# Fitting a nanobody to a DUF5615 protein

The surface this nanobody covers on its target, a DUF5615 domain-containing protein from Bacteroidota, combines a hydrophobic helix face with the exposed edge of a neighbouring strand.

Target sequence: MASDLKFIVDTQLPPVLASFLSRKGFDAIYTTSFFEGYLLGDEEISQLAVAQNRIIITKDSDFSEYYFLKGSPPKILHLSVGNIRNRDLVDWLDSVLPLIASFFEAGSDMIEINLKEMISY

Starting nanobody: EVQLVESGGGLVQPGGSLRLSCAASGRLSSNVFMAWFRQAPGQEREFVAGILNIGDLRLYADSVRGRFTNSRDNSKNTLYLQMNSLRAEDTAVYYCAAGNRPSGSDARSRRFPTYWGQGTLVTVSS

This is the structural model for those sequences.
């Protein structure tokens, strides 16, 4: 029902983001939390996200380009937030997370968001 | 309580422009989310554009990105939607909507926003 969203946070984002989402009540994992000595590539992250019904959170345009080519699943949250301190990233995400969650639960397949604009697909 | 009144709908040719207004009365919180939704016959109501006051975050559906621009006049408590390069598929009743604020992991997007206007019809036809 509500709060059933699950996330996987790509390694280009800090691990504290997954911890933050977990504290807000979401099932969130960080990509390194799954490997037994392996570095996961983008295809492997996508397959895991589909298998576990997780939204990929990334700074990397490769996942949004993947969406434009192949569609959903997986669903994508693309953060276009340049170089930002981890504390400021978490604070900013905290302010917009309820809207982001609402749009995904309403059926959005991808969200691109920066500090000034959000595009829902 | 909050009342929302839309205006500016009408008949316009493809490629034309139209500006919608939404006048809000009553008390709105500083973190209010105001938005435009639209509903074409036989379709579910869909999100078009929105603005979150805190941080001046502007939101758009992909289908209107680059063609529609929302803005707000705080002195008149009015939300605007500038619609350019209109297409036949933009034909719909456009609703203004407002919510007090997003709650934590509130997944009930159909109940957000809380306040709704009566709608204004936009017809794009040659």
């Amino acid at each position: 029902m509500a709060s059933d969203l699950k996330f996987i946070v790509d390694t280009q984002l800090p691990p504290v983001l997954a911890s933050f989402l977990s504290r807000k009540g979401f099932d969130a994992i960080y990509t390194t939390s799954f490997f037994e000595g392996y570095l996961l590539g983008d295809e492997e992250i996508s397959q895991l996200a589909v298998a576990q019904n997780r939204i990929i959170i990334t700074k990397d345009s490769d996942f949004s380009e993947y969406y434009f080519l192949k569609g959903s699943p997986p669903k994508i949250l693309h953060l276009s937030v340049g170089n930002i301190r981890n504390r400021d990233l978490v604070d900013w995400l905290d302010s917009v997370l309820p809207l982001i969650a609402s749009f995904f639960e309403a059926g959005s397949d991808m969200i691109e968001i920066n500090l000034k604009e959000m595009i829902s697909y | 309580e909050v009342q929302l009144v839309e205006s500016g709908g009408g008949l316009v040719q493809p490629g034309g422009s139209l500006r919608l207004s939404c006048a809000a009365s009553g008390r709105l919180s500083s973190n209010v989310f105001m938005a435009w939704f639209r509903q074409a016959p036989g379709q579910e109501r869909e999100f078009v554009a929105g603005i979150l006051n805190i941080g001046d975050l502007r939101l758009y559906a992909d289908s209107v990105r680059g063609r529609f621009t929302n803005s707000r006049d705080n002195s008149k408590n009015t939300l605007y939607l500038q619609m350019n390069s209109l297409r036949a598929e933009d034909t719909a009743v456009y609703y203004c909507a407002a919510g007090n604020r997003p709650s934590g992991s509130d997944a009930r997007s159909r109940r957000f926003p809380t306040y709704w206007g009566q709608g204004t019809l936009v017809t794009v036809s040659s």

Numbering is sequential along each chain, not by an antibody scheme. Initially, binder Phe33, Phe47, Leu59 and Phe112 cover the helix around target Leu99 and Phe103, while binder Arg58, Tyr60 and Asp62 form backbone hydrogen bonds along the strand. All structures and outcomes here are model predictions, and experiments could show something different.

Each design modifies the reference, the best design so far.

## Design 1

Problem: In CDR3, binder Ala107 grazes target Glu105, and binder Arg111 has no steady partner. What do A107N and R111D do?

Solution: They bring a predicted gain and enter the reference. Neither new residue holds a steady target contact, so the contacts leave the gain unexplained.

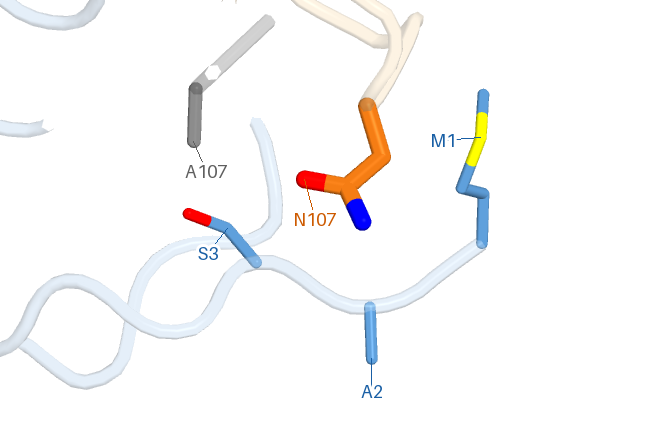
A107N near target Met1, Ala2 and Ser3, with the old side chain gray, the new one orange and the target's residues blue. Each close-up shows one of several predicted models, with close polar atoms joined by dashes; only those that persist from model to model count as bonds in the text.

## Design 2

Problem: Binder Leu52 in CDR2 rests on target Leu99, and Asp106 in CDR3 brushes target Met1. How does L52Q with D106N fare?

Solution: The predicted loss is large, and the reference stays. No reliable pose emerges. A polar amide may suit target Leu99 poorly, though either change could be responsible.

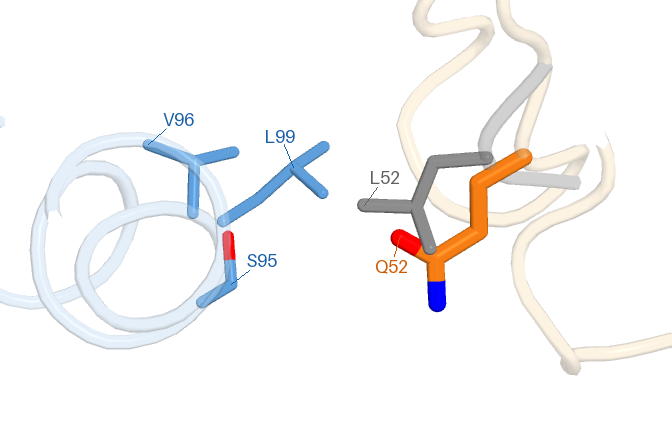
L52Q beside target Ser95, Val96 and Leu99.

## Design 3

Problem: Binder Gly104 in CDR3 has no lasting target contact. What follows from G104R?

Solution: A large predicted loss rules it out. The arginine finds no steady partner, the pose shifts, and binder Phe33 loses its contact with target Phe103. Glycine may permit a loop shape that arginine disfavors.

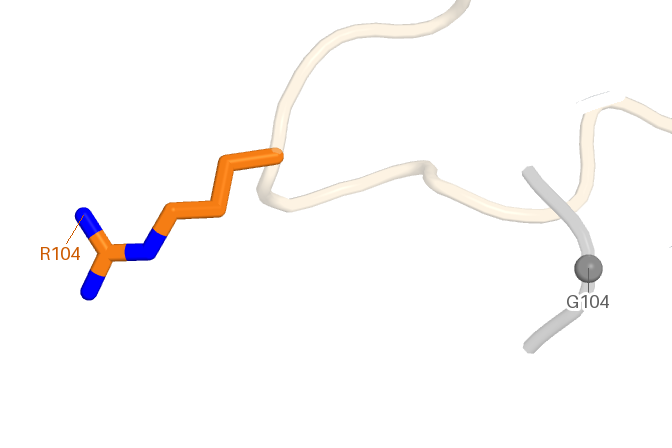
G104R, with no target residue close enough to draw.

## Design 4

Problem: Binder Phe33 in CDR1 lies against target Leu99 and Phe103. What happens when F33Y adds a hydroxyl?

Solution: The design suffers a large predicted loss and is dropped. The nanobody can no longer be placed with confidence, perhaps because the hydroxyl would be buried without a hydrogen-bond partner.

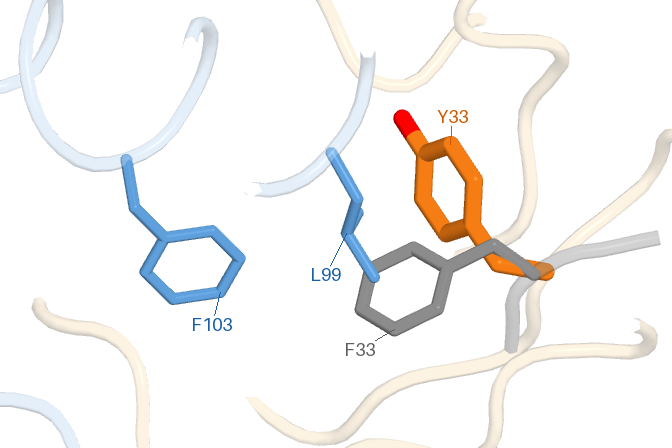
F33Y beside target Leu99 and Phe103.

## Design 5

Problem: Binder Asp56 in CDR2 skims target Lys116, while Arg110 in CDR3 has no steady contact. What comes of D56P with R110P?

Solution: The pair gives a large predicted loss, leaving the reference unchanged. The pose is uncertain. Proline restricts the backbone and removes its amide hydrogen, which could distort either loop.

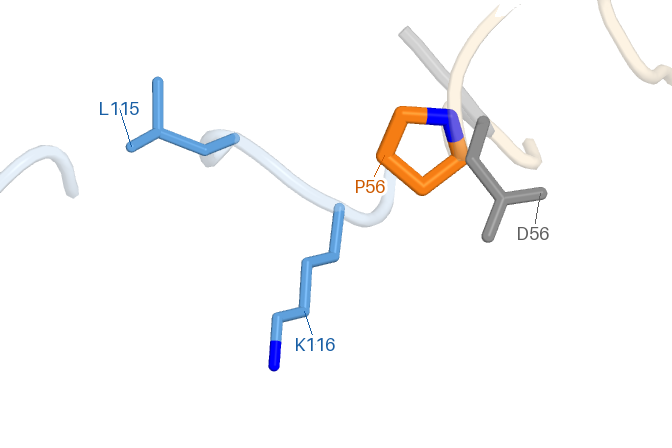
D56P near target Leu115 and Lys116.

## Design 6

Problem: Binder Phe33 covers target Leu99 and Phe103, and Ser105 in CDR3 just reaches target Met1. How do F33L and S105A perform?

Solution: They are set aside after a large predicted loss. No dependable pose is found. Leucine may fill the aromatic ring's space poorly, but its effect is not separated from that of S105A.

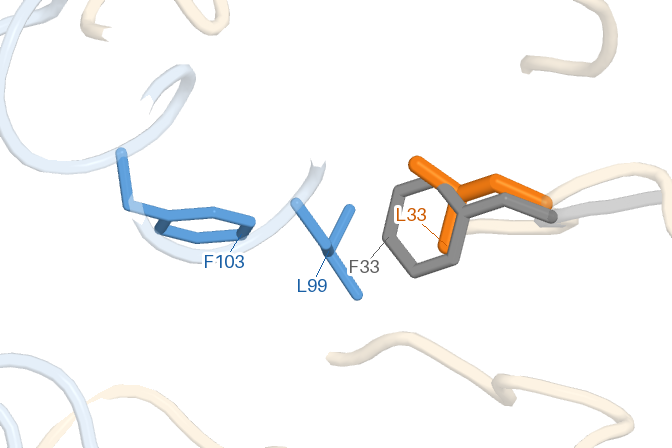
F33L with target Leu99 and Phe103.

## Design 7

Problem: Binder Leu52 contacts target Leu99, and Pro102 in CDR3 lightly touches target Pro98 and Ser102. What do L52V and P102I do?

Solution: The prediction is about level, so the reference stands. Binder Val52 only grazes target Leu99, binder Ile102 has no steady contact, and binder Ile54 now meets target Ser95. Lost and added packing may offset each other.

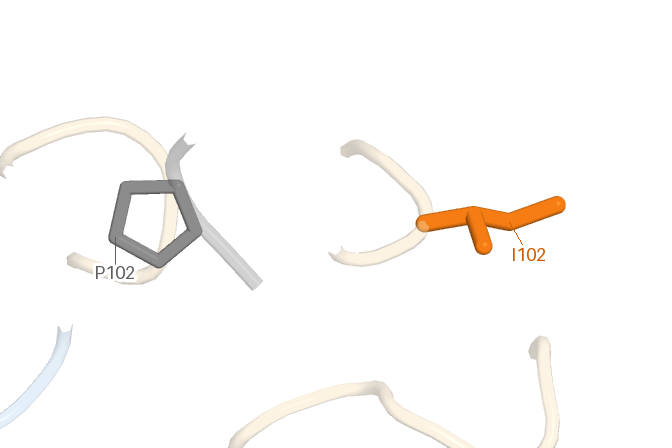
P102I, with no target residue within drawing range.

## Design 8

Problem: Binder Leu57 in CDR2 lies along target Lys116 and Glu117. What is the effect of L57Y?

Solution: The result is a large predicted loss, and leucine stays. The tyrosine keeps both partners, reaches target Val96, Ile113 and Leu115, and hydrogen-bonds to the target backbone at Asn114 and Glu117. However, binder Arg58 loses its backbone hydrogen bond to target Lys116, and binder Tyr60 leaves target Glu117. Strand pairing seems to matter more than the extra contacts.

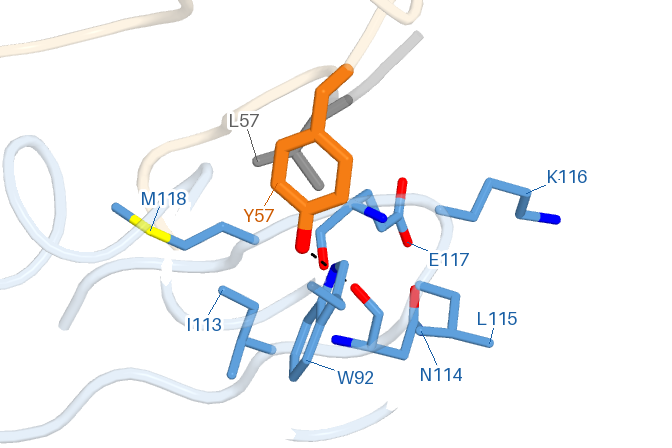
L57Y among target Trp92 and Ile113 through Met118.

## Design 9

Problem: Binder Leu59 in CDR2 nestles among target Leu99, Phe103 and Met118, while Ser103 in CDR3 brushes target Pro98. How does L59H with S103N compare?

Solution: It shows a large predicted loss and is discarded. No convincing pose forms. Polar histidine in a hydrophobic site is the likelier cause, although S103N may contribute.

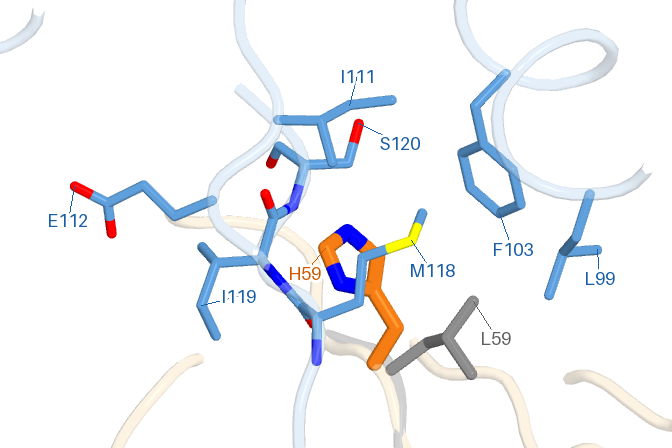
L59H with target residues including Leu99, Phe103 and Met118.

## Design 10

Problem: Binder Phe112 in CDR3 sits against target Leu99. What does F112W bring?

Solution: A predicted gain makes this the reference. The tryptophan lies on target Ser102, Phe103 and Ala106. Binder Asn107 also reaches target Lys24, and binder Asp111 meets target Pro98 and Leu99. The larger ring probably covers the helix better and helps seat the loop.

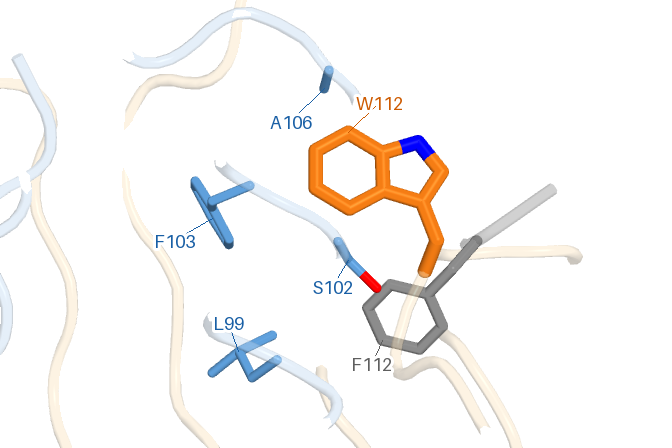
F112W beside target Leu99, Ser102, Phe103 and Ala106.

## Design 11

Problem: Binder Leu59 touches target Leu99, Phe103 and Met118. How does L59F fare?

Solution: It produces a predicted loss and is not kept. The ring retains those partners, and binder Leu57 reaches target Val96. Yet binder Tyr60, Asn107 and Asp111 lose their packing against target Glu117, Lys24 and Pro98, respectively. Extra bulk may nudge the rest of the interface out of place.

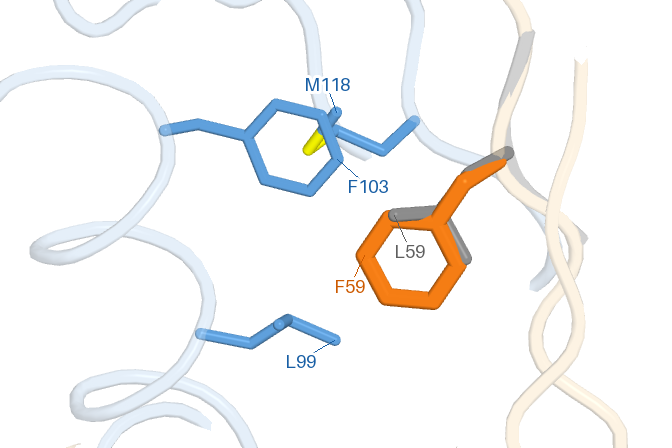
L59F among target Leu99, Phe103 and Met118.

## Design 12

Problem: Binder Leu52 leans on target Leu99. What happens with L52Y?

Solution: The reference holds, as the predicted loss is large. The variant has no reliable pose. Since valine is tolerated in design 7, tyrosine may be too bulky or too polar here.

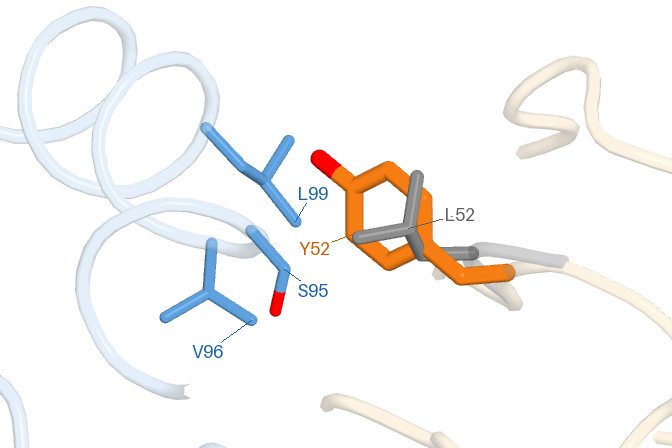
L52Y near target Ser95, Val96 and Leu99.

## Design 13

Problem: Binder Arg110 now rests against target Ala101 and Glu105, forming a salt bridge with the latter. What does the charge reversal R110E do?

Solution: The prediction is essentially unchanged, and arginine stays. The glutamate has no steady contact, binder Asn107 leaves target Lys24, and binder Asp111 loses its backbone hydrogen bond to target Ser102. The salt bridge apparently adds little, as is common for ion pairs exposed to water.

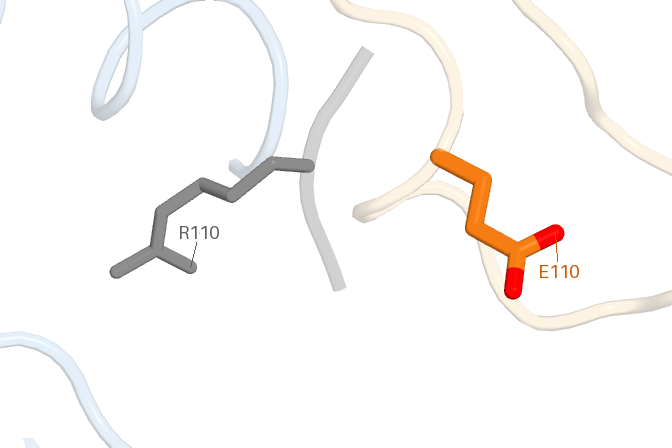
R110E, with no target residue near enough to show.

## Design 14

Problem: Binder Pro102 now has no steady target contact. What follows from P102L?

Solution: The change earns a predicted gain and joins the reference. The leucine also lacks a steady partner, but binder Asn107 trades packing against target Lys24 for a backbone hydrogen bond with it, and meets target Ser3 and Gly25. Replacing proline may let CDR3 settle differently. P102I might act similarly, but design 7 mixes its effect with that of L52V.

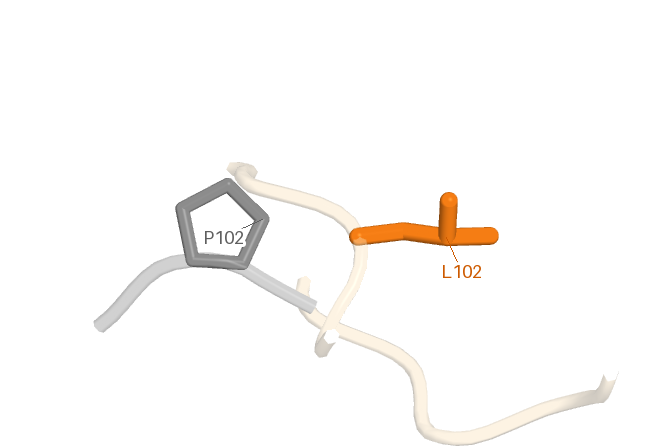
P102L, with no target residue close enough to appear.

## Design 15

Problem: In CDR3, binder Ser109 contacts target Pro98. Binder Asp111 lies against target Pro98 and Leu99, hydrogen-bonding to their backbones and to target Ser102. What do S109Y and D111Q do?

Solution: Together they cause a large predicted loss and are rejected. The pose becomes uncertain. Tyrosine could crowd target Pro98, or the longer glutamine could disrupt the hydrogen bonds.

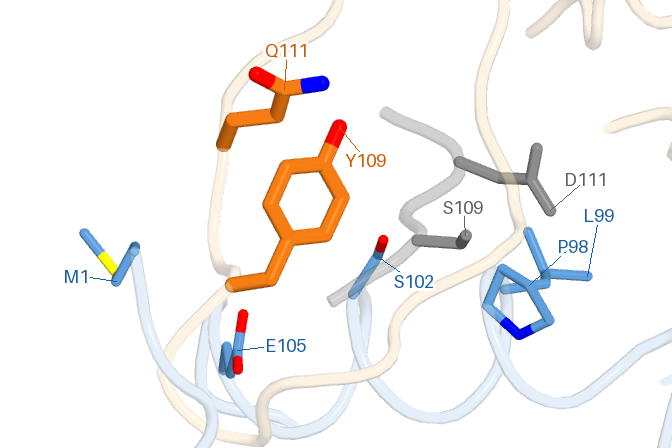
S109Y and D111Q with target Met1, Pro98, Leu99, Ser102 and Glu105.

## Design 16

Problem: Binder Phe33 and Leu59 both contact target Leu99 and Phe103, and the leucine also meets target Met118. How does F33V with L59I fare?

Solution: A large predicted loss leaves the reference in place. The valine makes no steady contact, the isoleucine misses target Phe103, and the pose shifts. Binder Leu52 leaves target Leu99, while binder Arg101 loses target Ser95 and Pro98. The beta-branched side chains probably cover the patch poorly, though neither can be blamed alone.

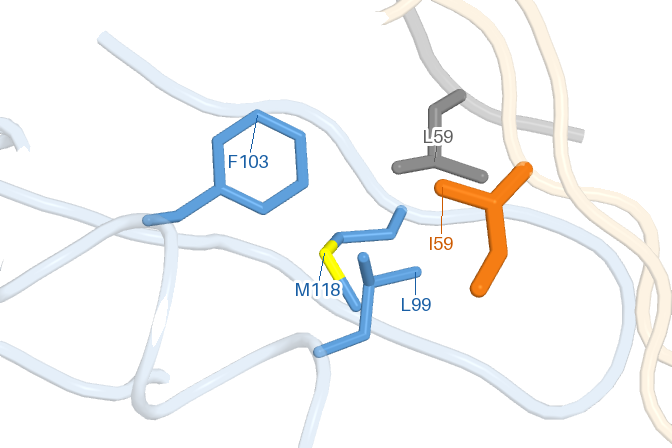
L59I beside target Leu99, Phe103 and Met118.

## What this target wants

The best overall is design 14, carrying A107N, R111D, F112W and P102L. It shows a large predicted gain over the start, with a confidently modelled interface.

Final sequence: EVQLVESGGGLVQPGGSLRLSCAASGRLSSNVFMAWFRQAPGQEREFVAGILNIGDLRLYADSVRGRFTNSRDNSKNTLYLQMNSLRAEDTAVYYCAAGNRLSGSDNRSRDWPTYWGQGTLVTVSS

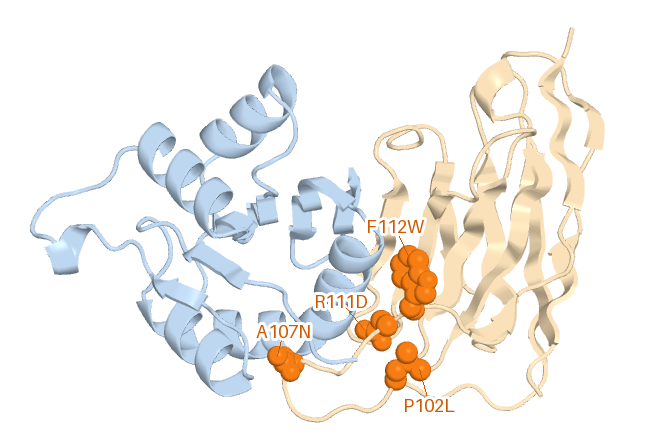
The final complex, with the target pale blue, the binder pale orange and side chains that differ from the start as orange spheres.

The predictions favor closely fitted hydrophobic side chains over target Leu99, Phe103 and Met118: phenylalanine at binder position 33, leucine at 59, a modest aliphatic residue at 52 and tryptophan at 112, alongside the untested Phe47.

They also favor intact backbone pairing of binder Arg58, Tyr60 and Asp62 with target Lys116, Met118 and Ser120, with leucine at binder position 57. Nearby, the untested binder Arg65 forms a salt bridge with target Glu112.

In CDR3, the preferred loop has Leu102 and Gly104, which seem to act through its shape, and short polar residues at 107, 109 and 111. The charge at binder position 110 appears to matter little.

The predictions argue against polar groups in the hydrophobic patch and aromatic rings at binder positions 52, 57 and 59. Paired changes also caution against shrinking binder Phe33 or introducing prolines at 56 and 110.